The target is a Cupin type-2 domain-containing protein from bacteria.

Target sequence: MIKHLGELRKDTIFGFRGGKGEMQMTHFLEVEKDEFNGKGRLFAKNVLKPGTSIGLHEHVGDSETYVILSGEGLVNDNGNQKLVKPGDVIITRNGEKHSIENTGTFDLEILALILFD

Starting binder: GLEGLPREERRRIRTEQLKVIHKRLRAYAAAQPIEAGEPVDPNRSVRRYNQIPPAIVEDLNLAFG

Backbone model:
């Protein structure tokens, strides 16, 4: 099966997780179509406009991996503030908390993957 | 809770819960006004937390992490 870019589900989300600004989420896989085979719930590209953030939140029974594709950001990694850049990988496990903010002047592009424990 | 269940059963239950959550989010998004001049795109939705009831905001947080 091949999905073309124009066929992918897209969400525009303002204030995600109590954060700031506009984020666009393009889904590669959809839970509703059973495309994770019960093993996850998110595989998507997130695009955050400058000043946009995903607010601080906890993962329970799953883990999230961010891969930074483009732009620059500030991650709260379980209480530790860290700058991130293209190529960086951020892993948040069960019981851990994270947020990310676009602190740059260009769009911040992130691949996000959530797998169940 | 789910912690006492086999992994496969936990994953099945979470998957079914998420399908219900996504259905609620789609229904809410479909009821929102479309901005003037924008075409309807069945593969696109707009979600504004300040316009979403708190219970549905909770569902969004569960669905997308």

All structures and outcomes described here are computed predictions, and none is an experimental measurement.

## Round 1: Lys19Arg

In the binder's first helix, Lys19 rests against target Glu32 and forms a salt bridge with target Asp34. What follows from Lys19Arg, which keeps the positive charge?

The modelled interaction gets weaker, so the starting design remains the parent for the next swap. Arg19 still pairs with target Asp34 but loses the contact with Glu32. Lysine's slimmer tip may fit this acidic patch better.

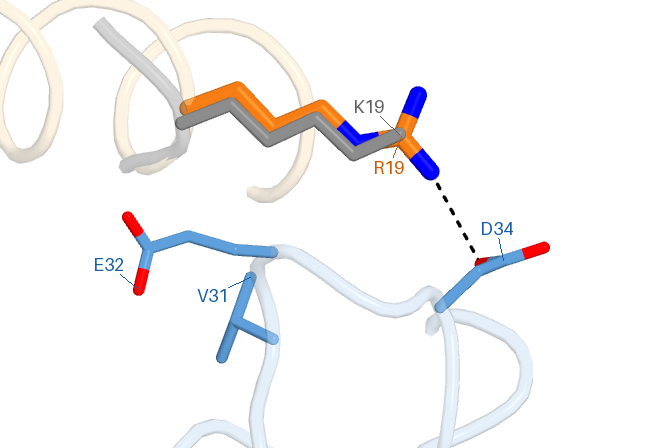
Lys19Arg, with the old side chain in gray, the new one in orange, and target Val31, Glu32 and Asp34 in blue. Here and below, any dashes link polar atoms that lie close in one sampled model; the text goes by what most predictions agree on, which may be fewer bonds.

## Round 2: Ser45Arg

Ser45, in the binder's strand, pairs its backbone with target Lys10 and Thr12 and hydrogen-bonds to Asp11. How does Ser45Arg fare?

It is predicted to bind more tightly and becomes the parent. Arg45 keeps the pairing with target Lys10, though not Thr12, lies against Arg9 and makes a salt bridge with Asp11. That charge pair probably contributes to the gain.

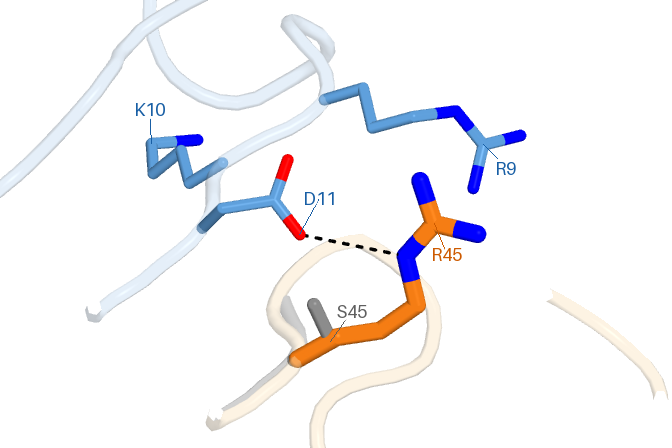
Ser45Arg beside target Arg9, Lys10 and Asp11.

## Round 3: Arg10Glu + Arg11Leu

In the binder's first helix, Arg10 grazes target Asp117, while Arg11 leans on target Phe116 and hydrogen-bonds to the backbone of Asp117. What does Arg10Glu + Arg11Leu do?

The pair is expected to hurt badly and is dropped. The binder can no longer be placed reliably, so its new contacts are unknown. Losing a hydrogen-bond donor and putting an acid near target Asp117 are both plausible causes.

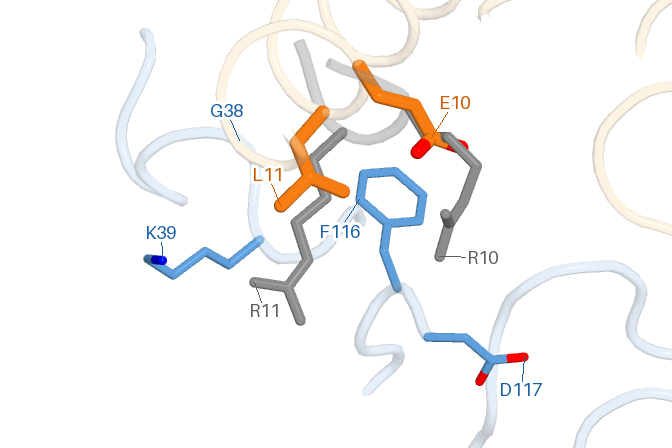
Arg10Glu + Arg11Leu with target Gly38, Lys39, Phe116 and Asp117.

## Round 4: Tyr49Phe + Ala63Val

The binder's loop residue Tyr49 contacts target Ile13, and Ala63 in its second helix only brushes target Arg41. Where does Tyr49Phe + Ala63Val lead?

This variant is predicted to bind more weakly, and the parent stays. Val63 gains a backbone hydrogen bond to target Arg41, but Phe49 leaves target Ile13 and merely skims Thr12 and Phe14. A looser loop may be responsible, although neither swap is tested alone.

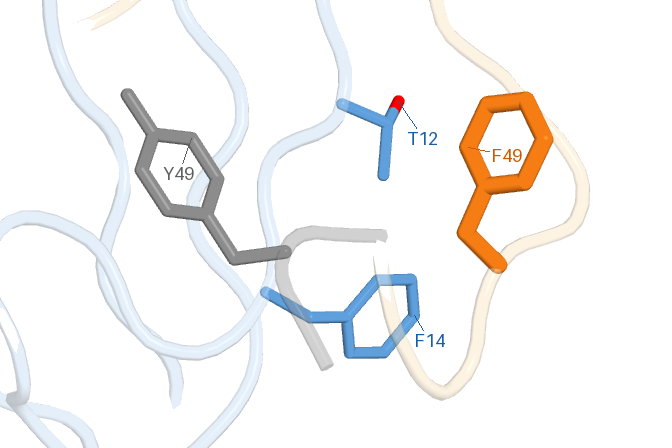
Tyr49Phe near target Thr12 and Phe14, with the old binder laid onto the new pose.

## Round 5: Arg10Tyr + Arg45Lys

Binder Arg10 makes only glancing contact with target Asp117, whereas binder Arg45 engages target Arg9, Lys10 and Asp11. What comes of Arg10Tyr + Arg45Lys?

The modelled interaction gets much weaker, and neither swap is kept. No dependable arrangement of the complex emerges, so contacts cannot explain the loss. Round 3 also removes binder Arg10, which suggests a role for it, but each time another swap could be responsible.

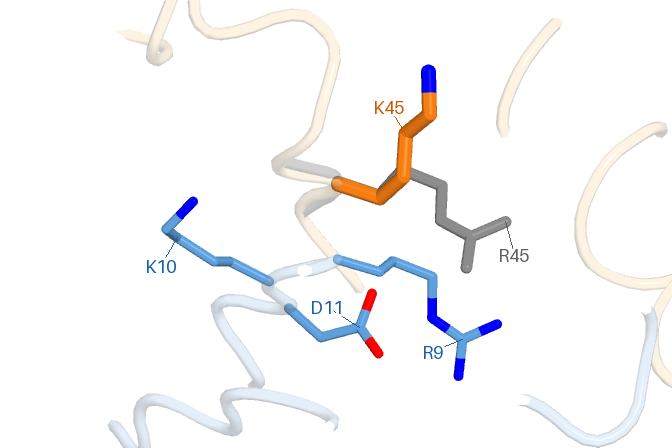
Arg45Lys with target Arg9, Lys10 and Asp11.

## Round 6: Gly65Thr

The binder ends in Gly65, whose backbone hydrogen-bonds to target His59. What happens when Gly65Thr adds a side chain?

Predicted binding becomes far weaker, so glycine stays. Thr65 meets target Phe16 but loses the bond to His59. Nearby, binder Asn61 stops resting on target Arg17, and binder Leu62 loses its bond to target Arg41. Threonine branches close to the backbone, which may unsettle the whole tail.

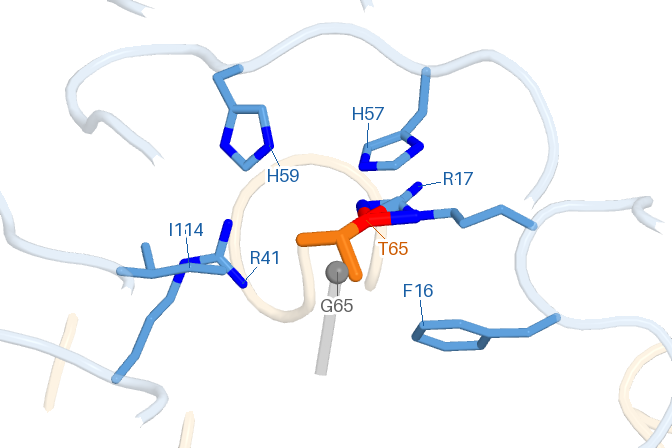
Gly65Thr among target Phe16, Arg17, Arg41, His57, His59 and Ile114.

## Round 7: Arg48Leu

Arg48, in the binder's strand, scarcely reaches target Phe14. How does the hydrophobic swap Arg48Leu turn out?

It is expected to hurt severely and is discarded. The prediction settles on no trustworthy placement, and the old residue's faint contact does not explain so large a loss.

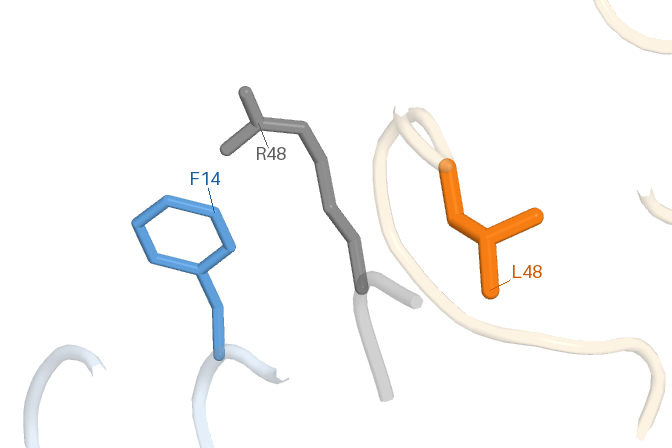
Arg48Leu beside target Phe14, with the variant laid onto the parent's pose.

## Round 8: Arg45Ser + Arg47Tyr

Binder Arg45 and Arg47 both form salt bridges with target Asp11, and their backbones pair with target Lys10 and Thr12, respectively. What is the effect of Arg45Ser + Arg47Tyr?

The modelled interaction gets stronger, giving a new parent. The salt bridges go, but backbone pairing extends: Ser45 bonds to target Lys10 and Thr12, and Tyr47 to target Thr12 and Phe14. Since serine is the original residue, Arg47Tyr alone accounts for the advance over the starting design, perhaps because tyrosine readily adopts a strand conformation.

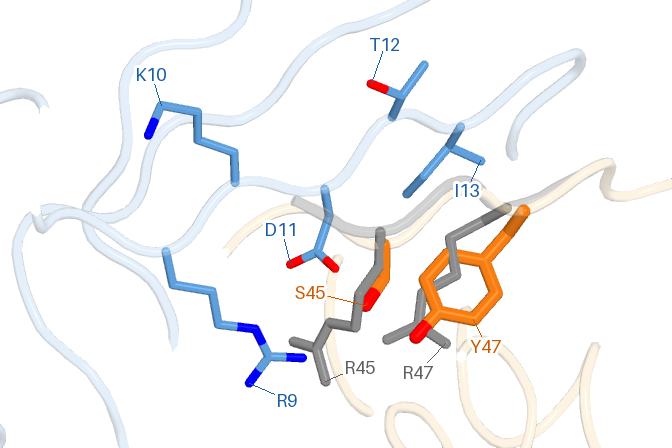
Arg45Ser + Arg47Tyr along target Arg9 through Ile13.

## Round 9: Arg11His

Binder Arg11 sits against target Phe116 and hydrogen-bonds to the backbone of Asp117. How does Arg11His compare?

Predicted binding is about the same, and arginine is retained. His11 preserves both interactions and also bonds to the backbone of target Gly38, while binder Asn43 and Gly65 lose hydrogen bonds elsewhere. Histidine's flat, polar ring seems able to do arginine's job here.

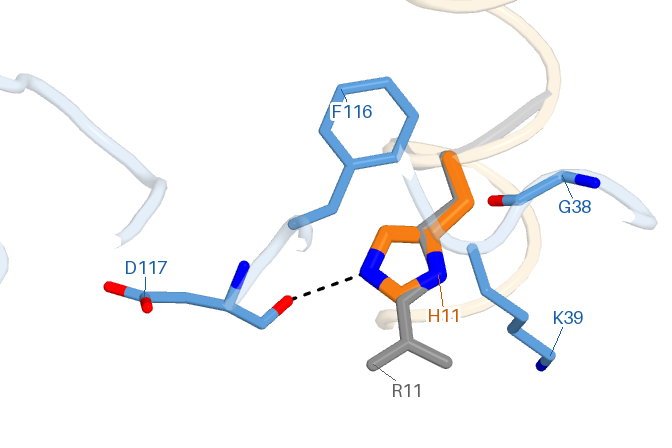
Arg11His with target Gly38, Lys39, Phe116 and Asp117.

## Round 10: Ile52Met + Phe64Leu

The binder's loop residue Ile52 has no lasting contact with the target, while Phe64 in its second helix touches target Asp11, Ile13, Phe16, Met25 and His27. What does Ile52Met + Phe64Leu bring?

Together the swaps are expected to help, and both are carried forward. Met52 remains unengaged, Leu64 touches just target Asp11 and Met25, and binder Leu60 now meets target Phe16. The smaller residue at position 64 may let the helix seat better, though an indirect effect of Met52 is also possible.

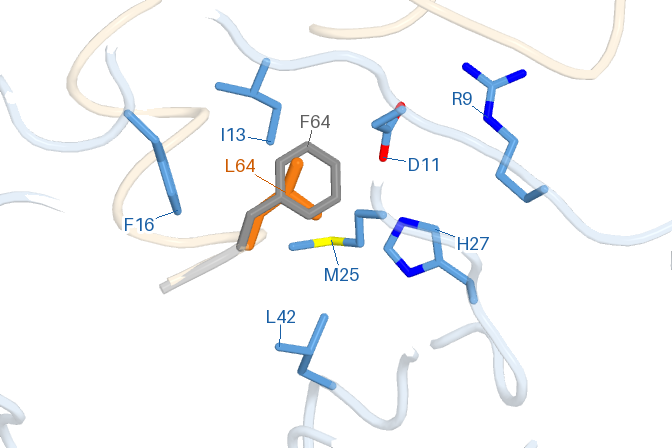
Phe64Leu amid target Asp11, Ile13, Phe16, Met25 and His27.

## Round 11: Thr15Lys + Asn61Leu

Thr15, in the binder's first helix, lightly touches target Val31, Asp34, Gly38 and Phe116. Asn61, in its second, lies against target Arg17 and makes a backbone hydrogen bond to it. What results from Thr15Lys + Asn61Leu?

The variant is predicted to bind more weakly and is set aside. Lys15 gains a salt bridge with target Asp34, but binder Arg11 shifts from target Phe116 and Asp117 toward the positive Lys39. Leu61 still touches target Arg17, without the hydrogen bond. Either disturbance could outweigh the new charge pair.

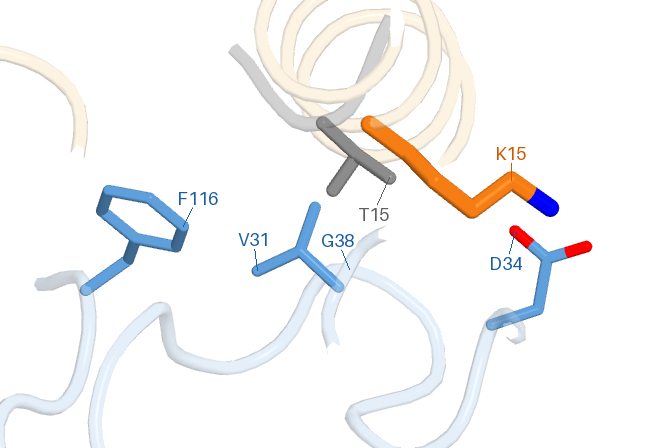
Thr15Lys facing target Val31, Asp34, Gly38 and Phe116.

## Round 12: Arg26Lys + Asn61Asp

Arg26, in the binder's first helix, forms a salt bridge with target Glu32 and abuts the like-charged Arg9. With binder Asn61 bonded to target Arg17, what does Arg26Lys + Asn61Asp do?

The modelled interaction holds about level, and the parent stands. Lys26 reproduces arginine's contacts, and Asp61 adds a salt bridge with target Arg17. The cost of pulling water away from these charges may offset their attraction.

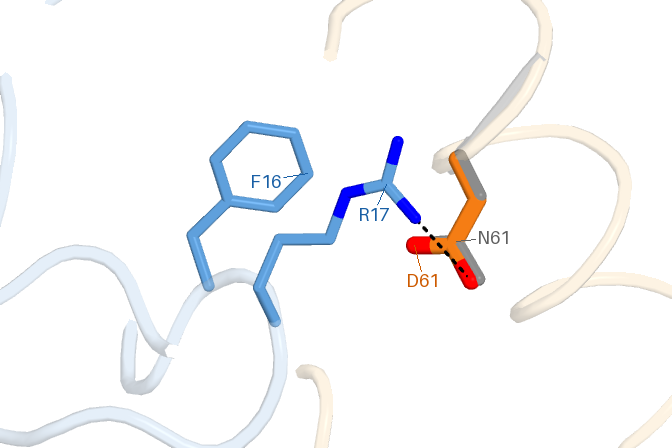
Asn61Asp beside target Phe16 and Arg17.

## Round 13: Arg26Ala + Asn61Asp

The parent still has Arg26 against target Arg9 and Glu32, and Asn61 against target Arg17. What about Arg26Ala + Asn61Asp?

Little changes in predicted binding, so neither swap is adopted. Asp61 again pairs with target Arg17, while Ala26 makes no consistent contact. Comparison with round 12 suggests that position 26 contributes little overall, perhaps because attraction to target Glu32 and repulsion from Arg9 roughly cancel.

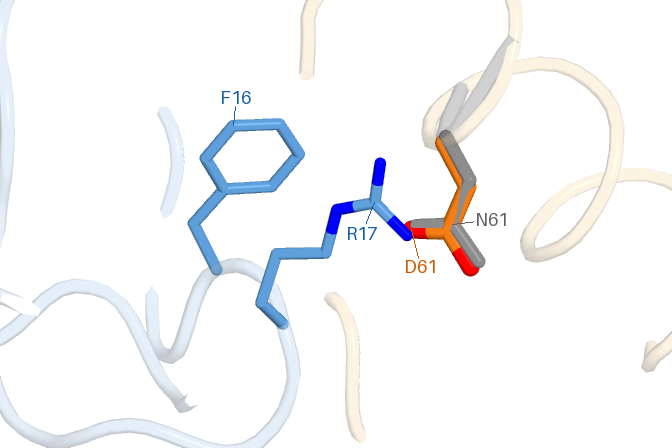
Asn61Asp with target Phe16 and Arg17.

## Round 14: Lys23Tyr + Asn61Tyr

Lys23, in the binder's first helix, just reaches target Glu32, and binder Asn61 holds target Arg17. How does the aromatic pair Lys23Tyr + Asn61Tyr perform?

It is expected to hurt and is left behind. Tyr23 finds no stable partner. Tyr61 keeps the hold on target Arg17 and adds Phe16, but binder Tyr49 loses its packing against both. Tyr61 and Tyr49 may compete for that surface, though Tyr23 could share the blame.

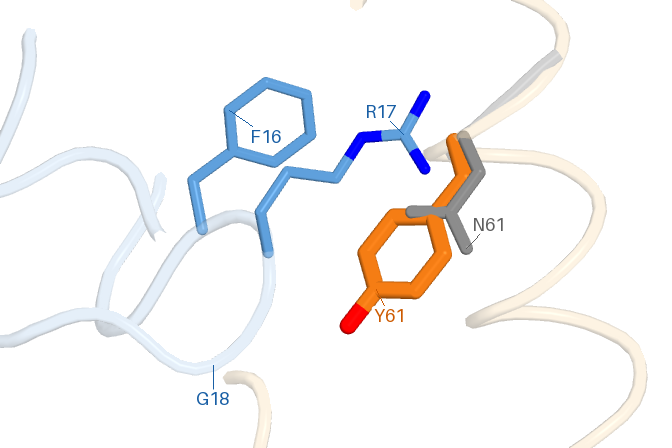
Asn61Tyr near target Phe16, Arg17 and Gly18.

## Round 15: Leu60Pro + Leu64Phe

In the binder's second helix, Leu60 rests on target Phe16, and Leu64 on target Asp11 and Met25. What follows from Leu60Pro + Leu64Phe?

The modelled interaction gets far weaker, so both leucines stay. Pro60 disengages, Phe64 turns to target Ile13 and Phe16, and binder Asn61 lets go of target Arg17. Proline lacks the backbone hydrogen-bond donor that a helix uses, making it a likely culprit, but the pair also undoes part of round 10.

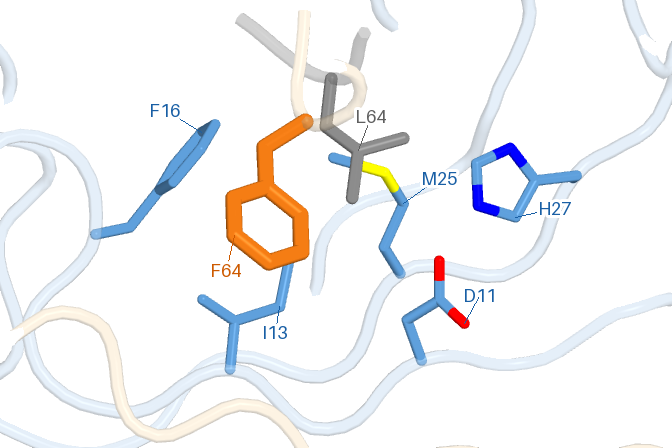
Leu64Phe among target Asp11, Ile13, Phe16, Met25 and His27.

## Round 16: Arg14Lys + Arg44Met

Arg14, in the binder's first helix, sits near target Arg41, bridges to Asp62, bonds to the backbone of Gly61 and touches Phe116. The binder's strand residue Arg44 contacts target Lys10 and hydrogen-bonds to Thr12 and Gln24. What comes of Arg14Lys + Arg44Met?

The variant is predicted to bind about as tightly as the parent, which is kept. Lys14 holds target Gly61 and Phe116, shedding both the salt bridge and the like-charge approach. Met44 retains only target Lys10, and binder Tyr47 gains target Ile13. These gains and losses apparently balance.

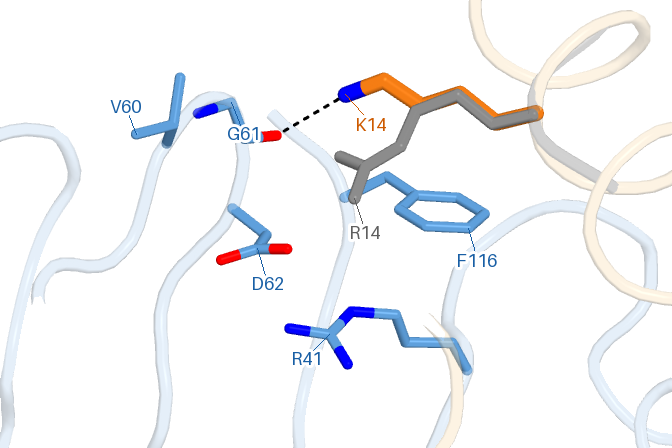
Arg14Lys with target Arg41, Val60, Gly61, Asp62 and Phe116.

## Round 17: Pro33Ala + Gly65Ser

Pro33, in the binder's first helix, makes no persistent target contact. In this parent, the backbone of binder Gly65 bonds to target Arg17 and His57. How does Pro33Ala + Gly65Ser fare?

This design is predicted to bind more tightly and takes over as parent. Ser65 nestles against target Phe16 and His57, hydrogen-bonds to Arg17 and reaches Arg41 through its backbone. Serine may supply a hydroxyl where the branched threonine of round 6 is too bulky. Ala33 stays off the target but could steady its helix, so neither swap earns sole credit.

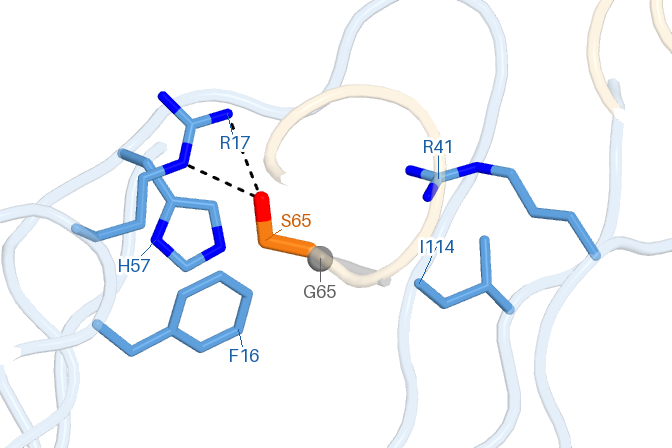
Gly65Ser among target Phe16, Arg17, Arg41, His57 and Ile114.

## Round 18: Tyr47Phe

Binder Tyr47 lies against target Asp11 and pairs its backbone with Thr12 and Phe14. What happens when Tyr47Phe removes the hydroxyl?

The modelled interaction is essentially unchanged, and tyrosine stays. Phe47 makes the same contacts, suggesting that the ring and backbone do the work.

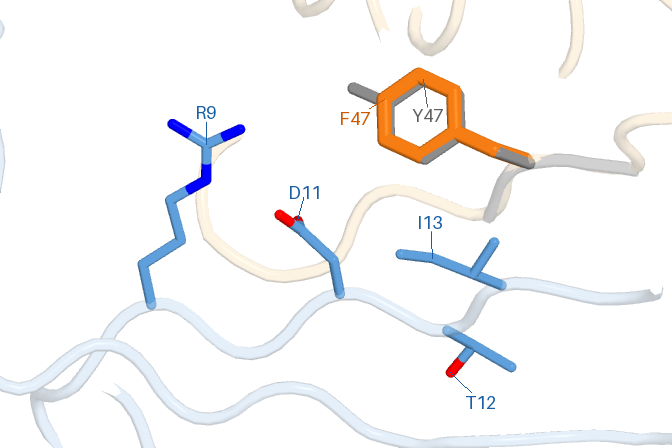
Tyr47Phe alongside target Arg9, Asp11, Thr12 and Ile13.

## Round 19: Arg26Lys + Arg48Pro

Binder Arg26 contacts target Arg9 and Glu32, and binder Arg48 now rests on target Phe14. Where does Arg26Lys + Arg48Pro lead?

The pair is expected neither to help nor to hurt, and the parent remains. Lys26 keeps the old contacts, while Pro48 only grazes target Phe14. Arginine therefore seems dispensable at position 48 in this parent. The contacts do not explain why proline is tolerated here when leucine is so costly in round 7, though the parents differ.

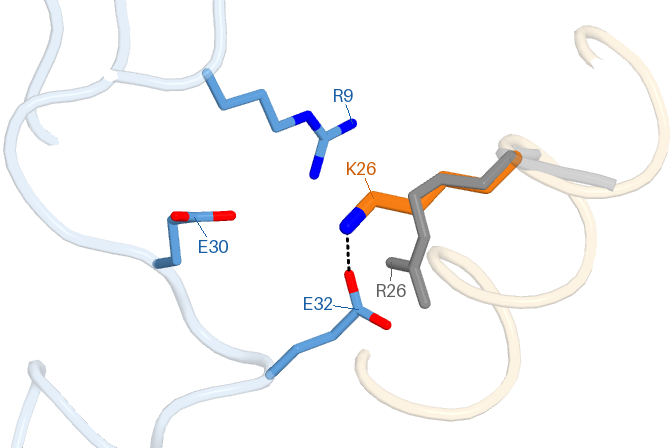
Arg26Lys near target Arg9, Glu30 and Glu32.

## The resulting design

The best design comes from round 17 and carries Pro33Ala + Arg47Tyr + Ile52Met + Phe64Leu + Gly65Ser. It is predicted to bind much more tightly than the start, with a confidently modelled interface.

Final binder: GLEGLPREERRRIRTEQLKVIHKRLRAYAAAQAIEAGEPVDPNRSVYRYNQMPPAIVEDLNLALS

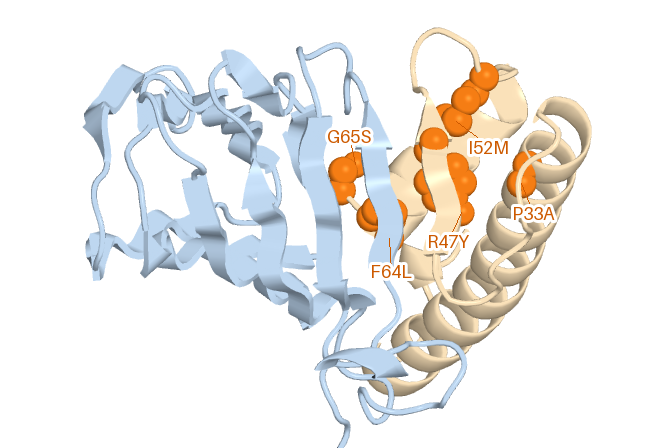
The whole final complex, with the target pale blue, the binder pale orange and the side chains that differ from the start as orange spheres.

## What this target wants

The predictions favor a binder that pairs its backbone with target Lys10, Thr12 and Phe14 through positions 43, 45, 47 and 49. An aromatic ring suits position 47, with serine sufficient at 45, while binder Tyr49 covers the target loop from Gly15 to Gly18.

Around target Phe16 and Met25, they favor moderate hydrophobic side chains, with leucine at binder positions 60 and 64. Position 61 accepts asparagine or aspartate against target Arg17, and position 65 appears to need a small residue such as serine. Several of these preferences rest on paired swaps.

In the binder's first helix, positions 11 and 14 suit side chains that can both lie against target Phe116 and hydrogen-bond to nearby target backbone. Lysine is preferred to arginine at position 19, opposite target Asp34, whereas position 26 is permissive.

The predictions argue against threonine at binder position 65 and leucine at 48. Less directly, they warn against proline at 60, leucine or tyrosine at 61, and replacing binder Arg10. An added salt bridge is no guarantee of tighter predicted binding, especially when existing packing and backbone hydrogen bonds are lost along the way.